Substitutions in a Nanobody Against an Archaeal DUF424 Protein

The target was a DUF424 domain-containing protein from Archaea, and the binder was a nanobody, numbered sequentially along its chain.

Target sequence: MVLIKIHKAYREIVAVCDPELIGKKFEEGKRQLEVNEQFFKGKEMDEEEAIELLKEKFVDDACFNFVGENAVKVGIKAGLIDEKEGIMKIQGIPYALYLI

Starting binder sequence: QVQLVESGGGVVQPGRSLRLSCAASGSVSRIDTMGWYRQAPGKQRELVASILLIIGLKNYADSVKGRFTISRDNSKNTMYLQMNSLKPEDTAVYYCYAQRPRGTLPGLQVEPEYWGQGTQVTVSS

Folding the sequences together gives this model.
């Protein structure tokens, strides 16, 4: 299960995160990432539903972010994350971006 | 073209707070990073804080970590710097900056592309 929230501020952004990460803050060196509800708490979806939505939004030229192990897994399966070089970490939590 | 307009600077006593704003306008759809630099008299411009907009990943200079908070309003093209527990050494001109994506990954090493005009912050008794 992942949470997916779609933002349409200046460009469509699809935020994908693991539900258990909501409200947590991660810090490592100078970096800080907060998984706040306003940006990340979207609709809960299973893996297959999420993959289908991501592929649809990819056709719509959206940007994507992925926070957490399940979110990254979904992004890899949707073809949006390079498994070898596209995954970064903060306090052991994986995250990835698709920005084109 | 992207235009950045800062506001919120001023003169305050040590220990007080200020909130800086940076309003972005123009071709803002491709901006991936916004943030703040500052320049004290006789010193080089230094990064204070930045935010990678697509995910909300923040960076802070060690000298301001825990005292300053960068944030943005998702419904507006406006970024903020909340500056708490201000010290005389925070006195500087503060510049908002923005940059577009460099390749496929965010790069905080990339030179800022757009600058505001600057806003003066003076912390003195």
């Amino acid at each position: 299960m992942v949470l997916i929230k779609i933002h349409k501020a200046y460009r469509e952004i699809v935020a994908v995160c693991d539900p258990e990460l909501i409200g947590k803050k991660f810090e490592e060196g100078k970096r800080q990432l907060e998984v706040n509800e306003q940006f990340f708490k979207g609709k809960e979806m299973d893996e297959e539903e999420a993959i289908e939505l991501l592929k649809e939004k990819f056709v719509d030229d959206a940007c994507f972010n992925f926070v957490g192990e399940n979110a990254v897994k979904v992004g890899i399966k949707a073809g949006l994350i390079d498994e070898k070089e596209g995954i970064m970490k903060i306090q052991g939590i994986p995250y990835a971006l698709y920005l084109i | 073209q992207v235009q950045l307009v800062e506001s919120g600077g001023g003169v305050v006593q040590p220990g007080r707070s200020l909130r800086l704003s940076c309003a972005a306008s123009g071709s803002v759809s491709r901006i991936d990073t916004m943030g703040w630099y500052r320049q004290a008299p006789g010193k080089q411009r230094e990064l204070v804080a930045s935010i990678l907009l697509i995910i909300g990943l923040k960076n802070y200079a060690d000298s301001v970590k825990g005292r300053f908070t960068i944030s943005r309003d998702n419904s507006k093209n406006t970024m903020y710097l909340q500056m708490n527990s201000l010290k005389p050494e925070d006195t500087a001109v503060y510049y908002c900056y923005a940059q577009r994506p460099r390749g496929t990954l965010p790069g905080l090493q990339v030179e800022p592309e757009y600058w505001g005009q600057g806003t003066q912050v003076t912390v003195s008794s």

Nobody measured binding here: every structure and every effect described below came out of a structure prediction model.

1. Binding by the variant with valine in place of Ile55 was predicted to trail that of the incumbent, here the starting design, by a wide margin. Ile55 sat in CDR2 and packed on the target's Asn65, Val67, Tyr95 and Leu97, a largely greasy patch of strands. With valine, the model settled on no reliable placement, so there were no new contacts to read. Valine is also greasy but smaller, so perhaps the patch needed the extra bulk. The starting design stayed.

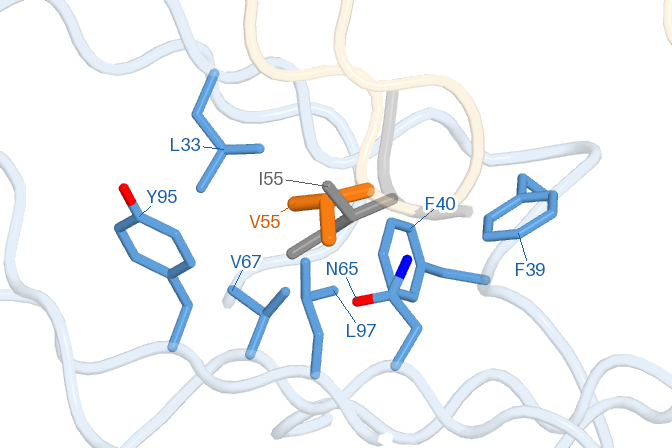
Valine in place of Ile55, with the old side chain in gray, the new one in orange and target residues including Asn65, Val67, Tyr95 and Leu97 in blue. In every panel, a dashed line is a polar contact in that particular model; only those that persist from model to model count as bonds in the text.

2. The entry was a variant; the change was alanine in place of Gly56, isoleucine in place of Leu57 and valine in place of Pro101; the predicted verdict was strongly destabilizing for binding. In CDR2, Gly56 had only brushed the target's Gln32 and Leu33, while Leu57 packed on Arg31 and Leu33. In CDR3, Pro101 packed on Leu99. The variant's placement was too uncertain to interpret, and three substitutions made together left no single one to blame. The incumbent was unchanged.

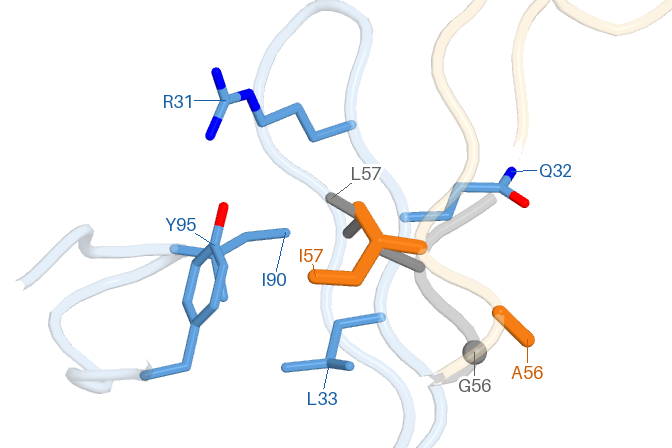
Isoleucine in place of Leu57 and alanine in place of Gly56, near the target's Arg31, Gln32, Leu33, Ile90 and Tyr95.

3. Bearing glutamate in place of Gln109, the binder was predicted to bind the target more strongly. This residue lay in CDR3 but had no steady contact with the target, either before or after. The substitution swapped a neutral polar side chain for a negatively charged one, yet the contacts did not explain the gain. The glutamate variant became the incumbent.

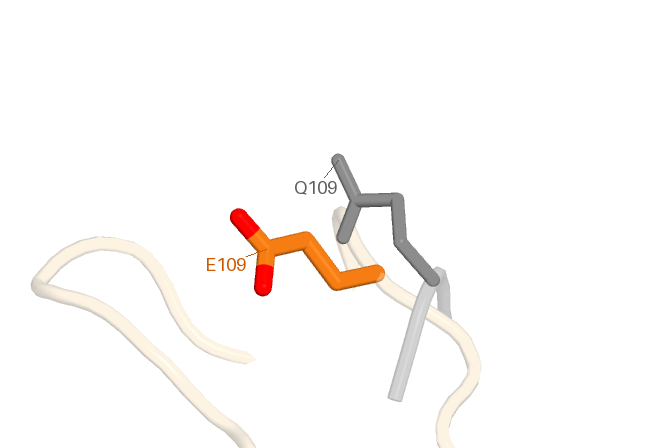
Glutamate in place of Gln109, with no target residue close enough to be drawn.

4. Binding by the variant with isoleucine in place of Gly26 was predicted to trail that of the incumbent badly. Gly26, in CDR1, made no steady contact with the target, so no lost partner accounted for the result. The model could not place the variant dependably. One possibility is that this stretch of the loop had little room for a bulky side chain. The glutamate design remained the incumbent.

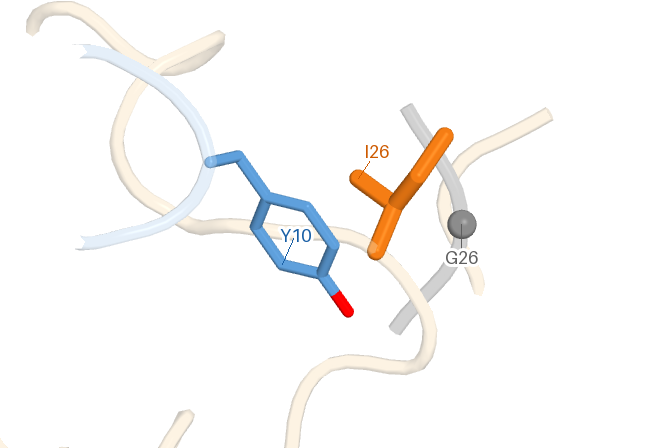
Isoleucine in place of Gly26, the variant laid onto the earlier design's pose, with the target's Tyr10.

5. The entry was a variant; the change was isoleucine in place of Val28, leucine in place of Gly56 and leucine in place of Pro101; the predicted verdict was stabilizing for binding. In CDR1, Val28 had packed on the target's Tyr10, which Ile28 only grazed. In CDR2, Gly56 had hardly met the target, whereas Leu56 packed on Phe39. In CDR3, Leu101 lightly touched Leu99, where Pro101 had held no steady contact. Elsewhere, the binder's Asp32 gained a salt bridge with Arg11, Ile54 reached Ile13, and Leu105 packed on Leu97. Added greasy contact may have helped, but the three substitutions were never separated. All three were carried forward in the new incumbent.

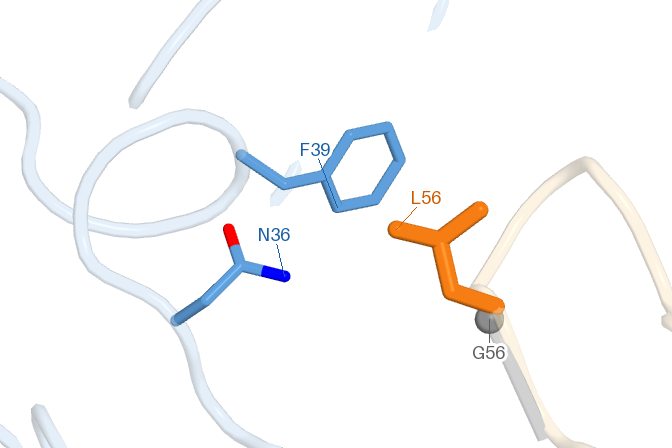
Leucine in place of Gly56, near the target's Asn36 and Phe39.

6. Bearing isoleucine in place of Leu57, the binder was predicted to bind the target less strongly. This was one of round two's substitutions, now on its own. Leu57 packed on the target's Leu33 and Tyr95; Ile57 kept both and added Arg31. The contact list therefore did not explain the loss, though the two side chains differ in shape. Leucine stayed.

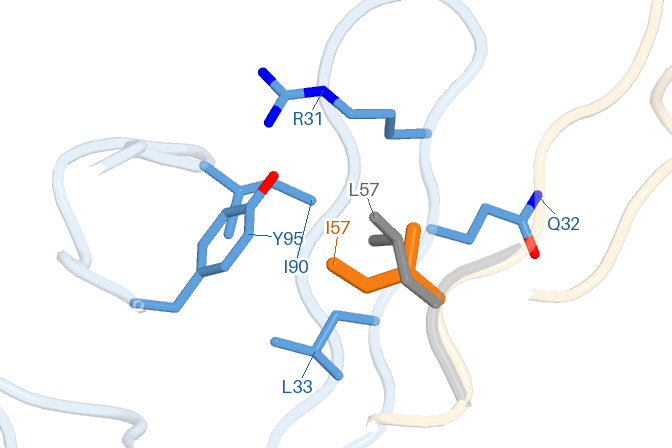
Isoleucine in place of Leu57, near the target's Arg31, Gln32, Leu33, Ile90 and Tyr95.

7. Binding by the variant with aspartate in place of Ser29, tryptophan in place of Arg30 and aspartate in place of Ile54 was predicted to fall far behind that of the incumbent. In CDR1, Ser29 packed on the target's Tyr10 and Arg30 brushed Arg11. In CDR2, Ile54 packed on Ile13, Cys63, Phe64, Leu97 and Leu99, and its backbone hydrogen-bonded to Asn65. No trustworthy placement emerged for the variant. A charged aspartate among those mostly greasy neighbors is a plausible culprit, but the trio was not dissected. The incumbent held.

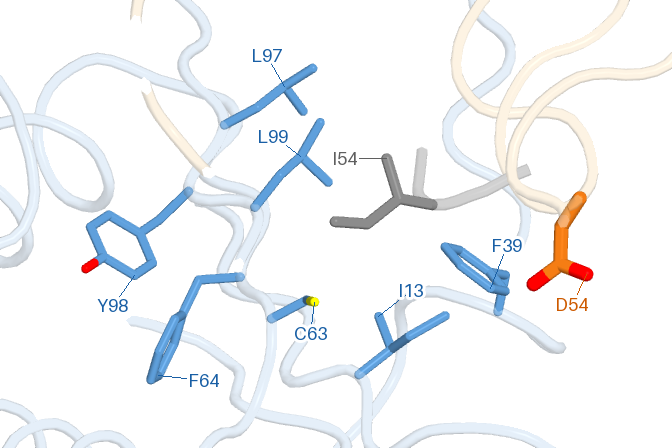
Aspartate in place of Ile54, the variant laid onto the earlier design's pose, with target residues including Ile13, Cys63, Phe64, Leu97 and Leu99.

8. The entry was a variant; the change was glutamine in place of Ser29, tyrosine in place of Leu56 and methionine in place of Leu57; the predicted verdict was destabilizing for binding. Gln29, in CDR1, still packed on the target's Tyr10. In CDR2, Met57 kept Leu33 and Tyr95 and added Arg31. Tyr56, however, only skimmed Phe39, where Leu56 had packed, and Ile54 lost Ile13. Weaker greasy packing may have contributed, though the blame could not be divided. The incumbent was kept.

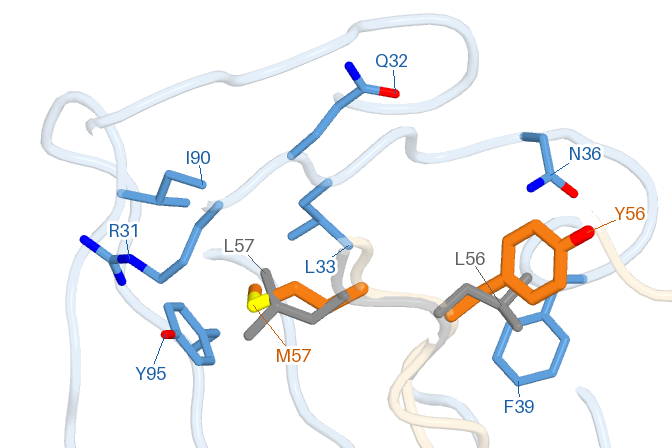
Methionine in place of Leu57 and tyrosine in place of Leu56, near target residues including Arg31, Leu33, Asn36, Phe39 and Tyr95.

9. Bearing phenylalanine in place of Gly103, the binder was predicted to bind the target much less strongly. Gly103, in CDR3, had just grazed the target's Leu99, and Phe103 packed on it properly. Meanwhile, Ile54 let go of Ile13 and Leu105 let go of Leu97. The large ring may have gained its own contact at its neighbors' expense. Glycine stayed.

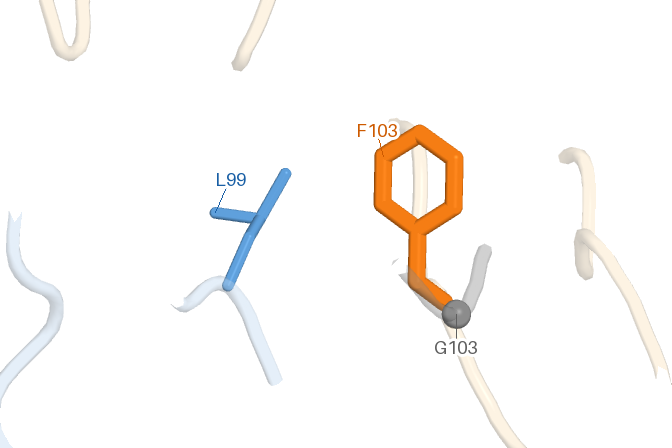
Phenylalanine in place of Gly103, near the target's Leu99.

10. Binding by the variant with serine in place of Ile55 was predicted to trail that of the incumbent by a wide margin. Ser55 kept only Asn65 of the isoleucine's four target partners, losing Val67, Tyr95 and Leu97. Two contacts appeared elsewhere: the Arg30 side chain hydrogen-bonded to the backbone of the target's Ile100, and Lys58 packed on Gln32. They evidently did not compensate in the model, perhaps because serine is too small and polar for this greasy patch. Isoleucine stayed.

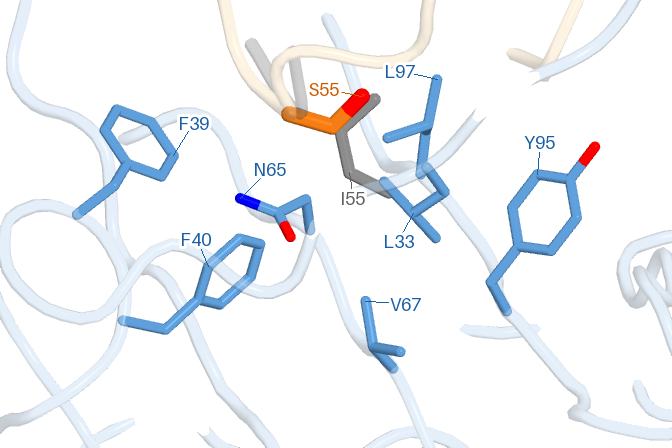
Serine in place of Ile55, near target residues including Asn65, Val67, Tyr95 and Leu97.

11. The entry was a variant; the change was isoleucine in place of Arg30, asparagine in place of Asp32 and tyrosine in place of Gly107; the predicted verdict was neutral for binding. In CDR1, Arg30's light touch on the target's Arg11 vanished, as did Asp32's salt bridge with that residue; uncharged Asn32 merely brushed Leu99. In CDR3, Tyr107 grazed Glu85. Leu105 gained Ala96, while Ile54 lost Leu97. Gains and losses may have offset one another, but the individual effects were hidden. The incumbent was not replaced.

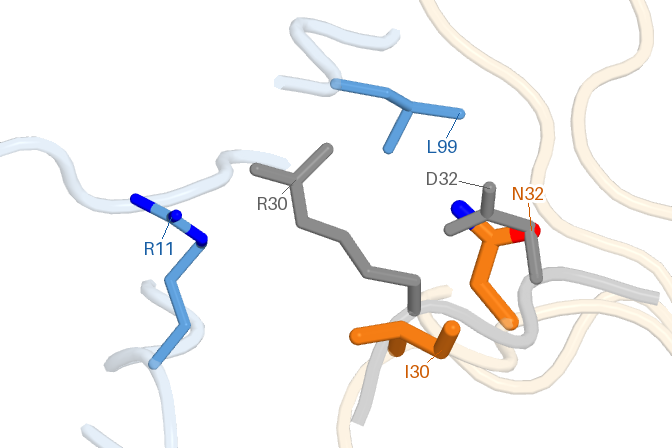
Asparagine in place of Asp32 and isoleucine in place of Arg30, near the target's Arg11 and Leu99.

12. Bearing phenylalanine in place of Leu57, arginine in place of Lys58 and glycine in place of Asn59, the binder was predicted to bind the target far less strongly. All three sat in CDR2. Leu57 packed on the target's Leu33 and Tyr95, Lys58 shared a backbone-to-backbone hydrogen bond with Gln32, and Asn59 brushed Lys30 and Arg31. The model offered no dependable view of their replacements, so the cause stayed open. The incumbent survived.

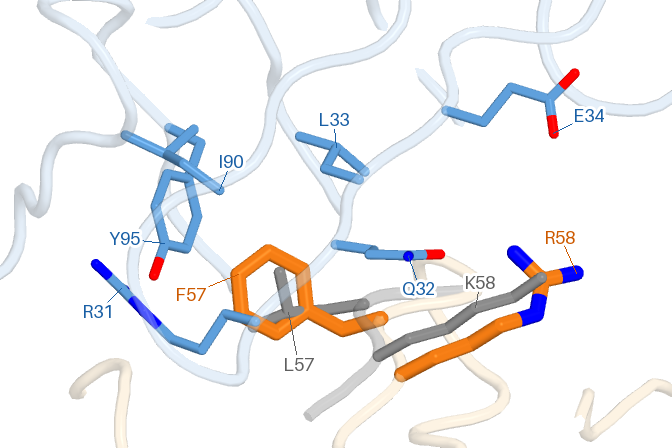
Phenylalanine in place of Leu57 and arginine in place of Lys58, near target residues including Arg31, Gln32, Leu33 and Tyr95.

13. Binding by the variant with threonine in place of Ile28, lysine in place of Leu57 and arginine in place of Leu105 was predicted to trail that of the incumbent severely. Ile28, in CDR1, only grazed the target's Tyr10. Leu57, in CDR2, packed on Leu33 and Tyr95, and Leu105, in CDR3, on Met88 and Leu97. The variant had no reliable placement. Putting positive charges where two leucines had met greasy residues probably hurt, although the shares were unknown. The incumbent stayed.

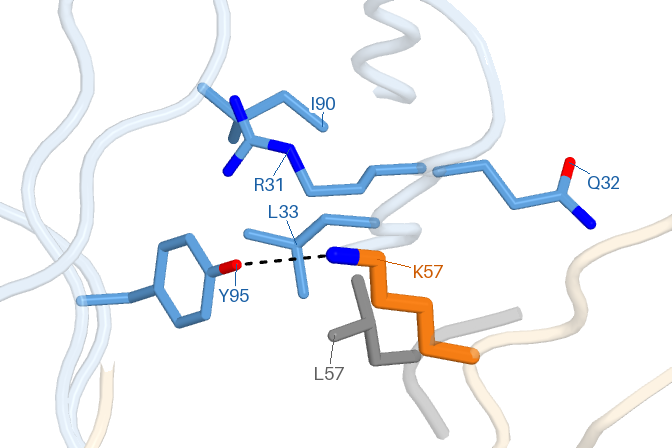
Lysine in place of Leu57, near the target's Arg31, Gln32, Leu33, Ile90 and Tyr95.

14. The entry was a variant; the change was tyrosine in place of Gly103; the predicted verdict was strongly destabilizing for binding. Tyr103 packed on the target's Ile100, where Gly103 had only brushed Leu99. In exchange, Leu105 lost both Met88 and Leu97. As with phenylalanine here, a bulky ring may have disturbed the packing around it. Glycine was retained.

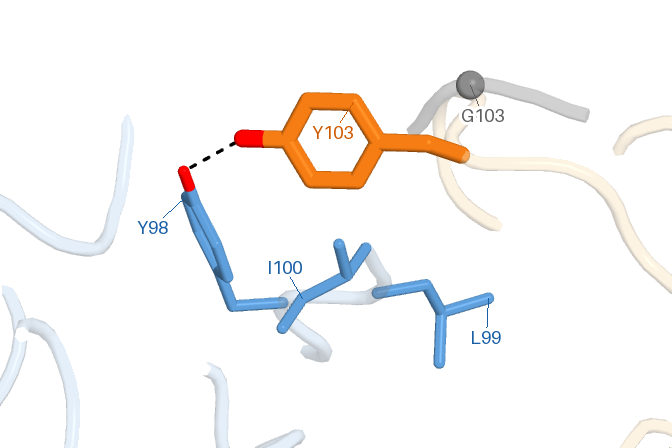
Tyrosine in place of Gly103, near the target's Tyr98, Leu99 and Ile100.

15. Bearing alanine in place of Pro112, the binder was predicted to bind the target more strongly. Residue 112 lay toward the end of CDR3 and held no steady target contact with either side chain. Alanine is smaller and lacks proline's ring, but nothing at the interface accounted for the improvement. The alanine variant became the incumbent.

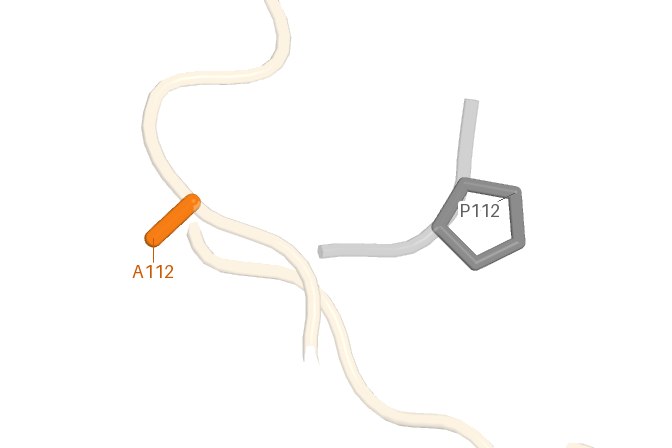
Alanine in place of Pro112, the old binder laid onto the new pose, with no target residue close enough to be drawn.

16. Binding by the variant with proline in place of Ile55 was predicted to trail that of the incumbent by a wide margin. In this incumbent, Ile55 packed on the target's Asn65, Val67 and Tyr95. Pro55 kept Val67 but otherwise shifted to Leu33, Phe40 and Leu97. Ile54 picked up packing on Phe39 and Asn65 but lost Cys63; Asp32 lost its salt bridge with Arg11, and Leu52 lost Leu97. Proline's rigid ring may have suited this spot poorly. Isoleucine stayed.

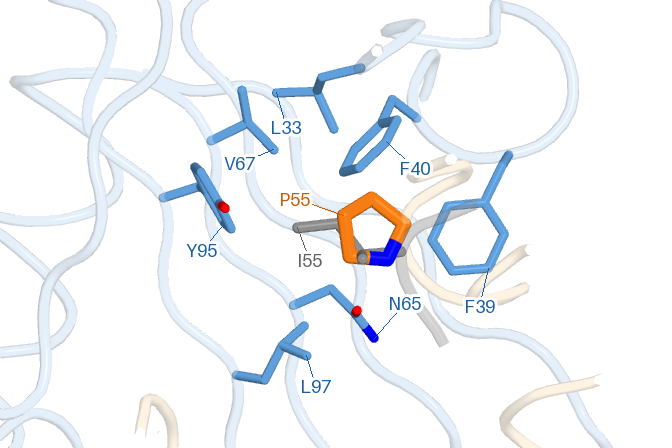
Proline in place of Ile55, near target residues including Leu33, Phe40, Asn65, Val67, Tyr95 and Leu97.

17. The entry was a variant; the change was tyrosine in place of Lys58; the predicted verdict was neutral for binding. The backbone-to-backbone hydrogen bond with the target's Gln32 survived, and Tyr58 also packed on that residue. Leu56 gained Asn36, but Ile54 and Leu108 both lost Leu99. The new packing may simply have been balanced by those losses. The incumbent kept its lysine.

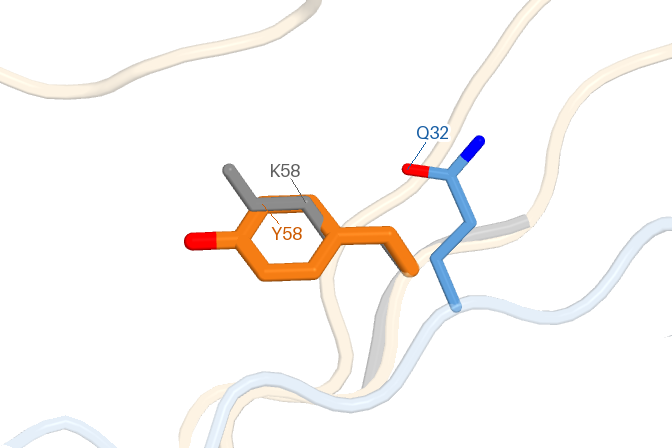
Tyrosine in place of Lys58, near the target's Gln32.

18. Bearing phenylalanine in place of Ile55, the binder was predicted to bind the target far less strongly. Phe55 kept Asn65, Val67 and Tyr95 and added the target's Phe40 and Phe66, while Leu56 gained Asn36. More contacts thus accompanied a worse prediction. The contacts gave no direct cause, though the ring may have been too large to fit comfortably. The incumbent stood.

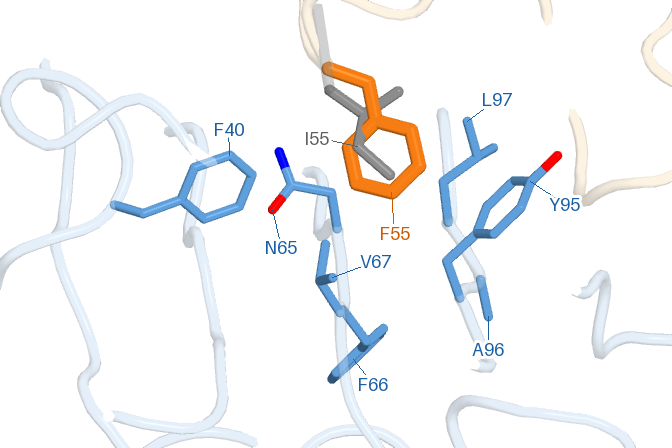
Phenylalanine in place of Ile55, near target residues including Phe40, Asn65, Phe66, Val67 and Tyr95.

The overall best was therefore the round 15 design, carrying Ile28, Leu56, Leu101, Glu109 and Ala112. It was predicted to bind far more strongly than the starting design.

Final binder sequence: QVQLVESGGGVVQPGRSLRLSCAASGSISRIDTMGWYRQAPGKQRELVASILLIILLKNYADSVKGRFTISRDNSKNTMYLQMNSLKPEDTAVYYCYAQRLRGTLPGLEVEAEYWGQGTQVTVSS

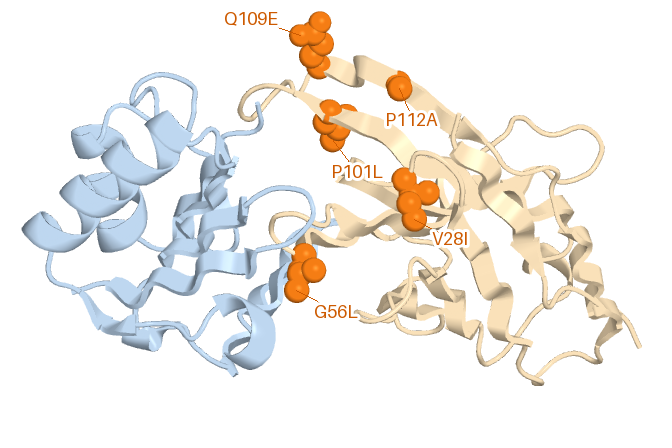
The whole final complex, with the target in pale blue, the binder in pale orange and the side chains that differ from the start as orange spheres.

What did this target want from a binder? The predictions favored a greasy CDR2 set against its strands. Position 55 gave the clearest lesson: isoleucine was preferred to valine, serine, proline and phenylalanine, each tried alone, so size and shape mattered as well as greasiness. At 57, leucine was preferred to isoleucine; methionine, phenylalanine and lysine also lost there, but only in company. Ile54 met the greasy strand residues too, and aspartate there is best avoided, with the caution that it was tested in a trio. Leu56 came in with a winning group, so its own share is unknown.

In CDR3, the predictions favored a bare glycine at 103 over large aromatic rings, and a greasy leucine at 105, though arginine there was tested only in a group. Position 58 accepted lysine or tyrosine while its backbone bond held. At the charged edge, Asp62 formed a salt bridge with the target's Lys30, but it was never varied. Asp32's bridge to Arg11 looked less essential, since a group that removed it came out even.

Finally, contact counting alone was a poor guide: glutamate at 109 and alanine at 112 were favored without touching the target, while some substitutions that added contacts were not.